Substitutions in a nanobody against a bacterial acetyltransferase

The target is a bacterial GNAT family N-acetyltransferase.

Target sequence: MAAIEIHPATPERWSDLERLFGPNGANSGCWCMWWRLTRSEWSAARGAGARAMLKRLVKRGAPPPGLLAYVAGDCVGWCALAPRVDYPVLDRSRNLAPVDDAPVWSLTCFFVKRGWRRKGVTAALIAGAIAAAREAGAPMLEAYPWDPHGAKSSGTVFTGLASTFERLGFREVARRAPQRPILRLRL

Starting nanobody, numbered sequentially along the chain: QVQLQESGGGLVQPGGSLRLSCAASGRTSNVPEDSWFRQAPGKEREFVAVAYSIRGEKFYADSVQGRFTVSRDDAKNTVYLQMNSLKPEDTAVYYCAILIRISPGSYVFYWGQGTQVTVSA

Structure prediction before any mutation:
């Protein structure tokens, strides 16, 4: 198993992230902007607009909008990590509205390069996210993964699977939608 | 470069105990977390235990809670997994992993080579 470097998505790393997401913008032009935009903003921005928005967040420098994973110098993965307040969709969602008034940081989106899936990249990204959130002083992490109820094909893999987070120590704190639990890890 | 070497695996009867060790060479003093994973044949690698440096907090997979204990000895640069009340379903290759902080906001995640644990009647 190769060592995996985890770095913040800083301005000098934008080209790595752009290359990682490729012409499809991770998935169908999302550029991991779904959680930051209203429904109308998302409809208007999907694709080139979302790319430009993520680029602006990265180029601002602080706080970085997420983390990048590298193996042997190649960027192979991404996770979105920011204070929950940076994701207004969460507060407007009936199902994901705040559990309490605790300040949390949210892990909302993952992307792993094809060919690198199921090789420990997601585990390394979550480990790095936990450490980075602690370093930034966050008291708690929160995630909104997909929890499939049947033998259906994987649904929303970009938020991660609930079992992945549970296996890394996250615990369910609410479940208002059957397939979308809210998981937390105290930091 | 950090290298991890697991040891302590082997064959054990159901109900028995084993203690796995994971020695890190070249390890820095800044290790925010150490963890253990396992992989049974034909299955995905799964989380077993994590130990965080802050407050010494430890978390375990539900399947091993109450039976396994993770610990570390910073002076020996070593992480341990004490496995008690072993069951056949604990049969797997066990991997240690460590996260090392290399600069502000940047880390390296290292995997060990793995050690086989076999629990058979």
């Amino acid at each position: 198993m190769a060592a995996i470097e985890i770095h913040p998505a800083t301005p000098e790393r934008w080209s790595d992230l752009e290359r990682l997401f490729g012409p499809n913008g991770a998935n169908s032009g999302c550029w991991c902007m779904w959680w930051r935009l209203t429904r109308s903003e998302w409809s208007a921005a999907r694709g080139a607009g979302a790319r430009a928005m993520l680029k602006r967040l990265v180029k601002r420098g602080a706080p970085p909008p997420g983390l990048l994973a590298y193996v042997a110098g190649d960027c192979v993965g991404w996770c979105a990590l920011a204070p929950r307040v940076d994701y207004p969709v969460l507060d407007r969602s009936r199902n994901l509205a705040p559990v309490d008034d605790a300040p949390v940081w949210s892990l909302t989106c993952f992307f792993v390069k094809r060919g690198w899936r199921r090789k420990g990249v997601t585990a390394a990204l979550i480990a790095g996210a936990i450490a980075a959130a602690r370093e930034a002083g966050a008291p708690m992490l929160e995630a909104y993964p997909w929890d499939p109820h049947g033998a259906k094909s994987s649904g929303t893999v970009f938020t991660g699977l609930a079992s992945t987070f549970e296996r890394l120590g996250f615990r369910e704190v609410a479940r208002r939608a059957p397939q979308r639990p809210i998981l937390r890890l105290r930091l | 470069q950090v290298q991890l070497q697991e040891s302590g695996g082997g064959l054990v009867q159901p109900g028995g105990s084993l203690r796995l060790s994971c020695a890190a060479s070249g390890r820095t003093s800044n290790v925010p977390e150490d963890s253990w994973f396992r992989q049974a044949p034909g299955k995905e690698r799964e989380f077993v235990a994590v130990a965080y440096s802050i407050r010494g907090e430890k978390f375990y997979a539900d399947s091993v809670q109450g039976r396994f204990t993770v610990s570390r000895d910073d002076a020996k640069n070593t992480v341990y997994l004490q496995m008690n009340s072993l069951k056949p379903e604990d049969t797997a290759v066990y991997y240690c992993a460590i996260l090392i902080r290399i600069s502000p906001g940047s880390y390296v995640f290292y995997w060990g080579q793995g050690t086989q644990v076999t629990v058979s009647a």

All structures and binding outcomes here come from computed models of the complex, not from measurements.

The first variant combines P32L, D34W, P104N and V108T, and its predicted affinity is higher than that of the starting design. In the binder's CDR1, Pro32 rests against target Ala131, whereas Leu32 only grazes Ala131 and Glu135. In CDR3, Val108 packs against target Glu5, while Thr108 lightly brushes the strand from Ala3 to Glu5. Neither Trp34 nor Asn104 of the binder holds a steady contact. Elsewhere a few contacts are lost, but binder Tyr107 gains packing against target Ile6, Gly128 and Glu135. The benefit may therefore be indirect, and no single substitution can take the credit. This variant becomes the baseline.

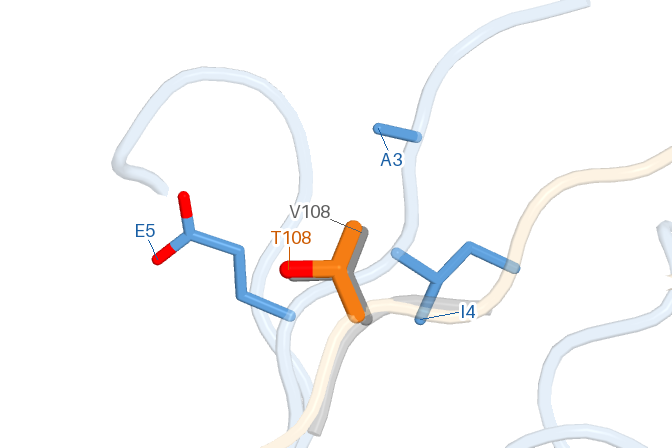
V108T beside target Ala3, Ile4 and Glu5, with the old side chain in gray, the new one in orange and target residues in blue. In every panel, a dashed line is a polar contact in that particular model; some don't hold up in repeat predictions, and the text doesn't count them.

With L32F, F59L, S106T and F109M, the design scores far below the baseline. Binder Phe32 gains packing on the target helix at Ala131, Arg134 and Glu135, and binder Leu59 meets target Leu185. However, in CDR3, Thr106 lacks the hydrogen bond that serine makes to target His7, and Met109 covers target Ala124 but no longer Ala127. These losses may outweigh the new packing, and the set is discarded.

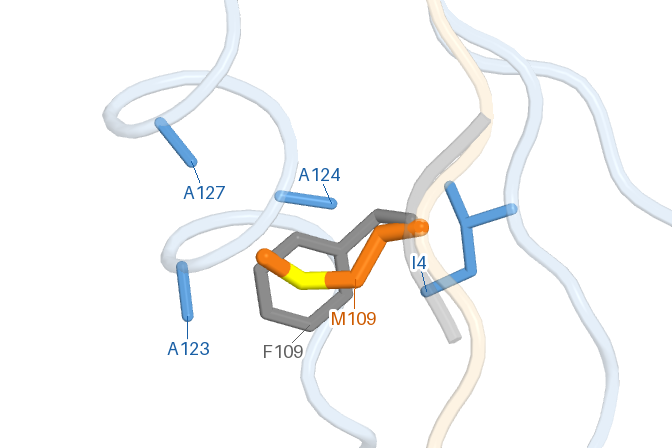
F109M with target Ile4, Ala123, Ala124 and Ala127.

Y52W, I54L, E57F and L99F together make the nanobody far less likely to bind, by the model. In the baseline's CDR2, Tyr52 lies against target Ile130 and Arg134, Ile54 also leans on Arg134, and Glu57 forms a salt bridge with it. Binder Leu99 sits on target Ala127. The variant cannot be placed reliably on the target, so its contacts are unknown. Crowding by larger rings and removal of the charge are both plausible causes. The baseline stands.

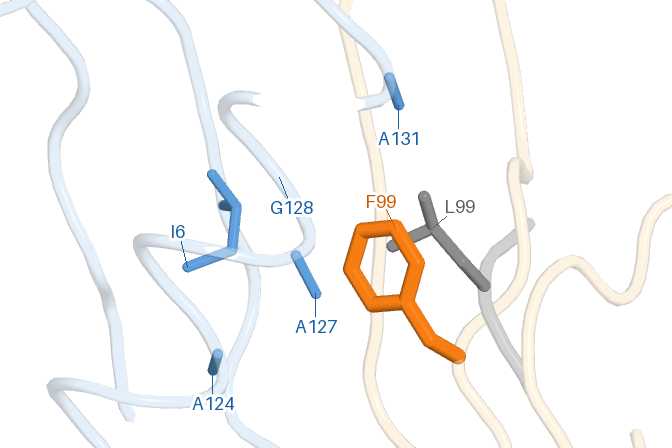
L99F among target Ile6, Ala124, Ala127, Gly128 and Ala131.

The combination of L32F, Y52A, L99G and F109L greatly reduces predicted binding. Three of these substitutions shrink binder side chains that cover a target helix: Tyr52 at Ile130 and Arg134, Leu99 at Ala127, and Phe109 at Ala124 and Ala127. Again no trustworthy arrangement of the complex emerges, so loss of hydrophobic cover is only an inference from the old contacts. None of the four is kept.

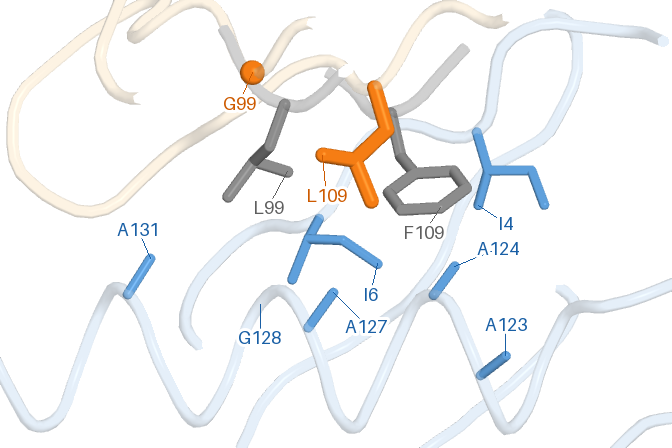
F109L and L99G near target Ile4, Ile6, Ala124, Ala127 and Ala131.

For I102L, S106G, Y107T and T108N, all in CDR3, predicted affinity is much lower. Binder Tyr107 fits between target Ile6 and the helix bearing Gly128, Ala131, Ala132 and Glu135, with hydrogen bonds to Glu135 and the Ala132 backbone. Threonine retains only the main-chain hydrogen bond to target Ile6, which does not need a ring. Binder Gly106 also gives up the hydrogen bond to target His7. Binder Leu102 stays marginal, and Asn108 picks up packing on target Ala3. Losing the tyrosine is probably the main cost, although this variant does not isolate it. The baseline is retained.

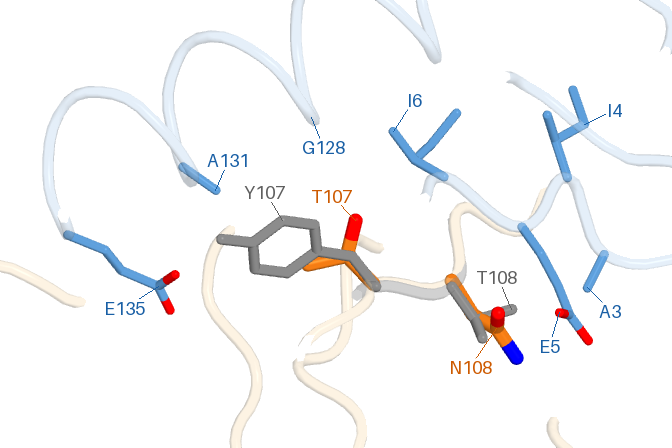
Y107T and T108N with target Ala3 to Ile6, Gly128, Ala131 and Glu135.

A variant carrying E33Q, R55N, T108V and F109L leaves predicted binding essentially unchanged. Binder Gln33 gains packing and a backbone hydrogen bond at target Ala127. Binder Asn55 hydrogen bonds to target Arg134, removing a close pair of positive charges but giving up a bond to the target's Leu187 backbone. In CDR3, Val108 returns to target Glu5, and Leu109 loses target Ala127. A neutral total can conceal gains and losses that cancel. The set is not adopted.

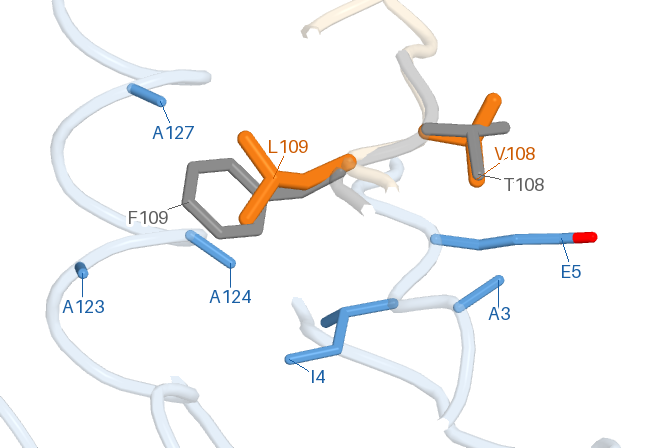
F109L and T108V beside target Ala3 to Glu5, Ala123, Ala124 and Ala127.

On its own, F109L has a negative predicted effect. Leucine preserves the main-chain hydrogen bond with target Ile4 and the packing on Ala124, but does not reach Ala127. Nearby, binder Trp111 loses its packing against target Gly120 and Ala123. Alanines leave a fairly flat helix face, which a broad ring probably covers better than a smaller, branched side chain. Phe109 stays in the binder.

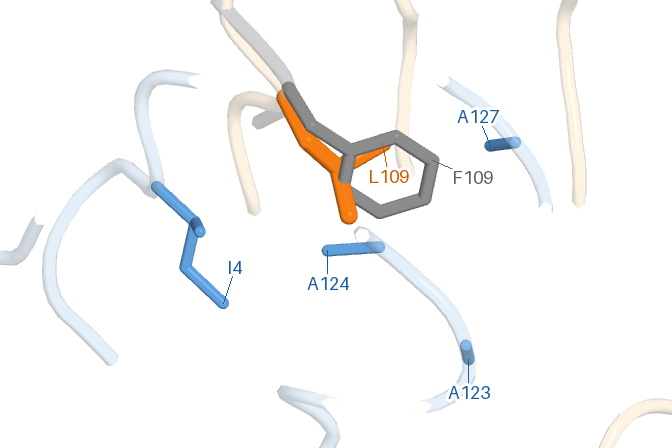
F109L with target Ile4, Ala123, Ala124 and Ala127.

G105F, in CDR3, improves predicted binding. Glycine has no side chain to offer and only skims target Ile6, His7, Pro8 and Glu135. Phenylalanine packs against target Pro8, Ala132, Glu135 and Ala136, and its backbone hydrogen bonds to Glu135. Proline and alanine present nonpolar surfaces, so the ring appears to occupy a hydrophobic patch that was going unused. Binder Phe47 and Tyr107 lose some contacts, though Tyr107 adds a hydrogen bond to the backbone of target Ala131. G105F joins the baseline.

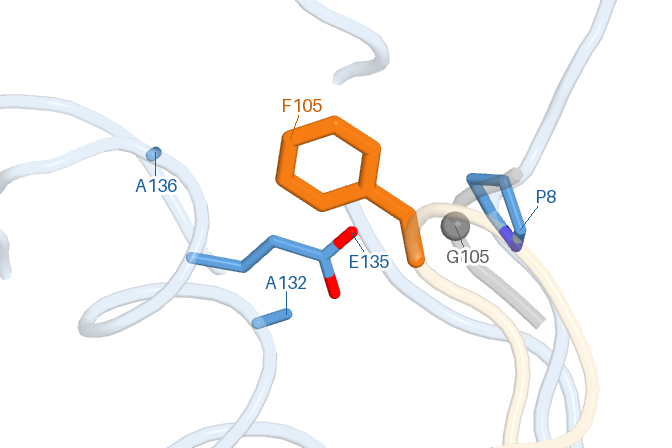
G105F with target Pro8, Ala132, Glu135 and Ala136.

At the same position, F105E scores below the new baseline. Glutamate still touches target Pro8 but loses the packing on Ala132, Glu135 and Ala136, along with the backbone hydrogen bond. A carboxylate is costly to bury against nonpolar groups, and the negative charge of target Glu135 may disfavor it further. The phenylalanine is kept.

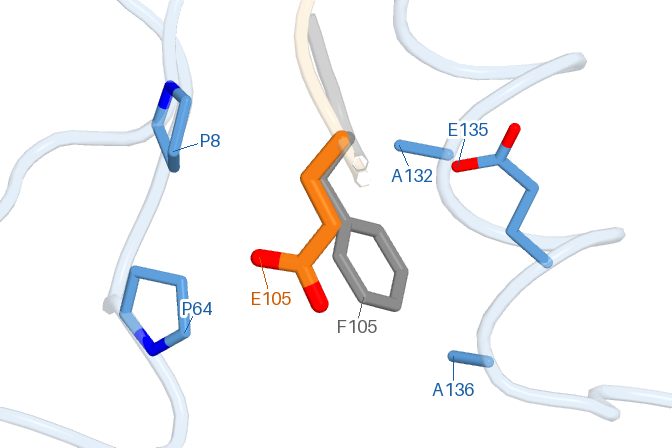
F105E with target Pro8, Pro64, Ala132, Glu135 and Ala136.

Predicted affinity is lower with Y52T in CDR2. In the current baseline, the tyrosine packs against target Arg134 and hydrogen bonds to the backbone of target Leu168. Threonine makes only glancing contact with Arg134, and binder Ile54 loses its own packing on that residue. Threonine also has a hydroxyl, but presumably lacks the reach to use it here. The binder keeps Tyr52.

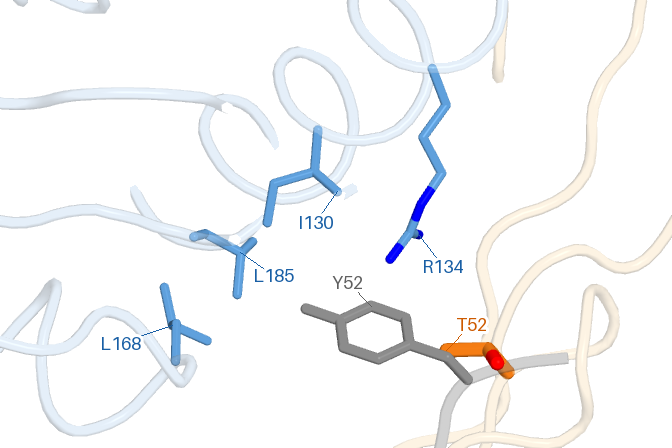
Y52T near target Ile130, Arg134, Leu168 and Leu185.

F105Y scores about level with the baseline. Tyrosine reproduces the packing on target Pro8, Ala132, Glu135 and Ala136, as well as the backbone hydrogen bond. Taken with glycine and glutamate, this suggests that the aromatic ring is what counts, and that an added hydroxyl matters little. Phe105 remains in the baseline.

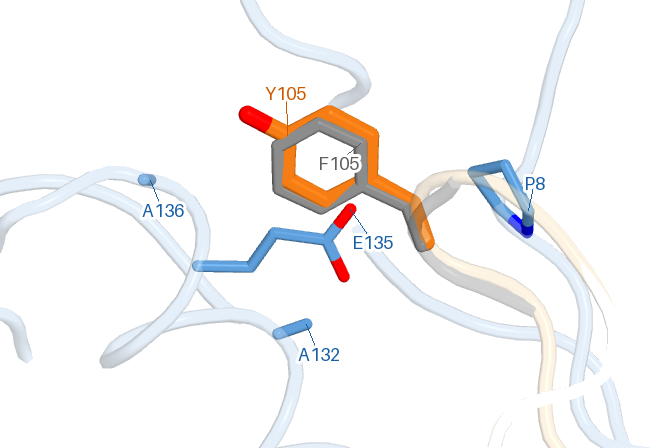
F105Y with target Pro8, Ala132, Glu135 and Ala136.

The predicted effect of Y110R, at the end of CDR3, is roughly neutral. Tyrosine lies against target Ala3, whereas arginine hydrogen bonds to the backbone of target Met1, and binder Phe109 adds packing on target Ile4. One kind of contact seems to compensate for the other. The substitution is not carried forward.

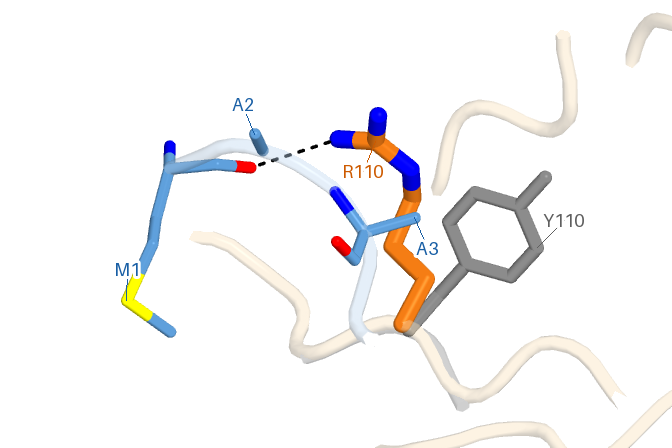
Y110R beside target Met1, Ala2 and Ala3.

With E33Q alone, in CDR1, the nanobody is more likely to bind, by the model. Glutamate hardly engages target Ala127, while glutamine packs against it and hydrogen bonds to its backbone. The two side chains are similar in size, but the amide can donate a hydrogen bond to a backbone carbonyl and the carboxylate cannot, which probably explains the gain. Elsewhere, binder Phe37, Val50 and Phe59 gain packing on target Glu166, Leu168 and Leu185 respectively, while the losses include binder Glu46's salt bridge to target Arg167. E33Q enters the baseline.

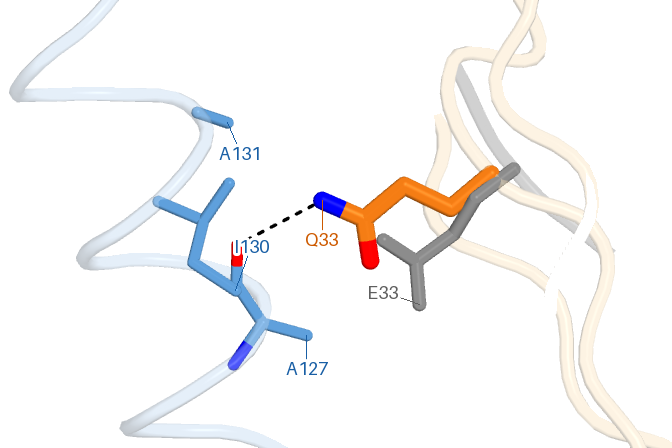
E33Q with target Ala127, Ile130 and Ala131.

R55N, in CDR2, reduces predicted binding. Binder Arg55 sits near target Arg134 and Arg186, which looks electrostatically unfavorable, but it also hydrogen bonds to the backbone of target Leu187. Asparagine loses that bond and here only grazes Arg134, and binder Phe37, Val50 and Trp111 lose contacts too. The long side chain's hydrogen bond may be worth more than relief of the repulsion, and Arg55 stays. The single substitutions suggest that in the earlier neutral combination, E33Q offsets the costs of F109L and perhaps R55N.

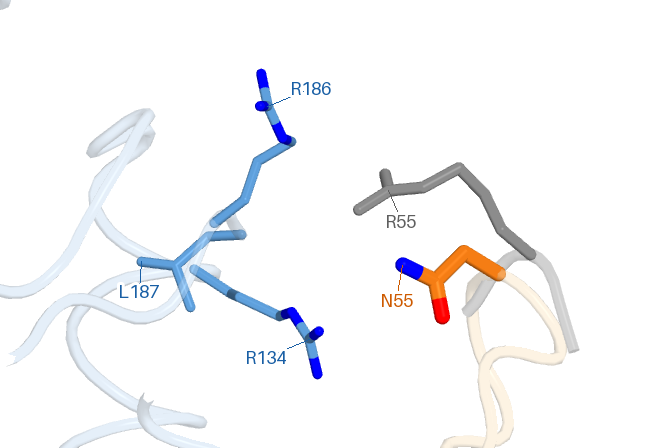
R55N near target Arg134, Arg186 and Leu187.

The Y110Q variant has a lower predicted affinity than the baseline. The tyrosine's packing on target Ala3 dwindles to a light touch, and binder Phe37, Val50 and Phe59 each lose some packing. Unlike arginine at this position, glutamine supplies no replacement hydrogen bond, which may explain their different outcomes. The tyrosine is retained.

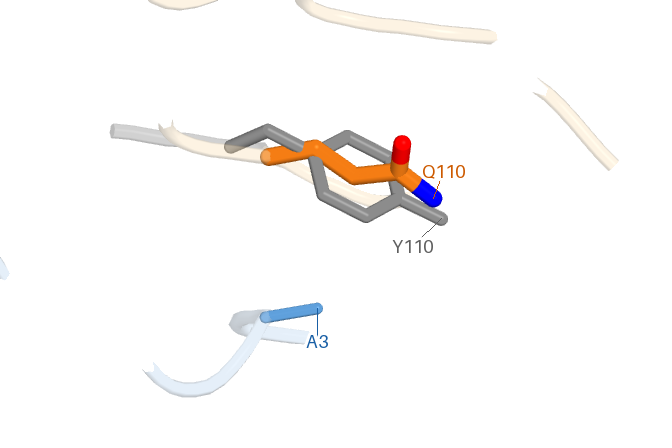
Y110Q beside target Ala3.

The best design carries P32L, E33Q, D34W, P104N, G105F and V108T. It scores far above the starting nanobody, and its interface is predicted with confidence.

Final sequence: QVQLQESGGGLVQPGGSLRLSCAASGRTSNVLQWSWFRQAPGKEREFVAVAYSIRGEKFYADSVQGRFTVSRDDAKNTVYLQMNSLKPEDTAVYYCAILIRISNFSYTFYWGQGTQVTVSA

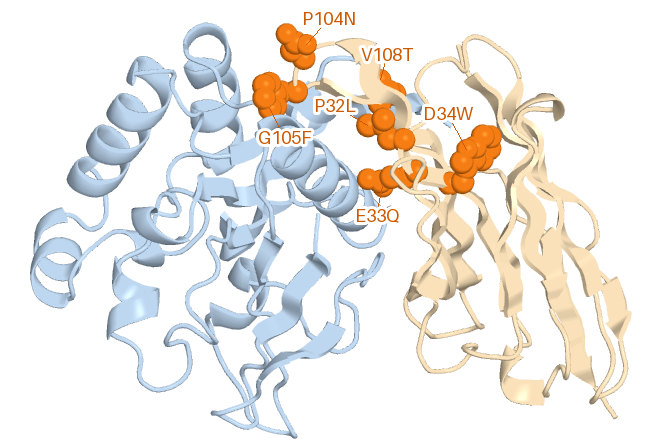
The whole final complex, with the target in pale blue, the binder in pale orange and side chains that differ from the start as orange spheres.

Against this target, the predictions favor a CDR3 that pairs with the N-terminal strand through its backbone and covers the adjacent helix with aromatic rings. Binder Tyr107 and Phe109 do both, bonding to target Ile6 and Ile4 while packing on helix alanines. Binder position 105 favors phenylalanine or tyrosine over the patch formed by target Pro8, Ala132 and Ala136. Position 110 accepts tyrosine for packing or arginine for a hydrogen bond.

Outside that loop, the predictions favor side chains that can reach the target backbone and donate hydrogen bonds: binder Gln33 to Ala127, Tyr52 to Leu168 and Arg55 to Leu187. Binder Glu57, Leu99 and Ser106 also make contacts that seem worth preserving, although they are changed only in groups. The framework contacts of Phe37, Glu44, Phe47 and Trp111 are not tested by substitution.

The models disfavor acidic residues at binder positions 33 and 105, smaller side chains in place of the rings at 52, 109 and probably 107, and glutamine at 110. They also caution against removing a like charge, as at binder Arg55, without checking what else that side chain contributes.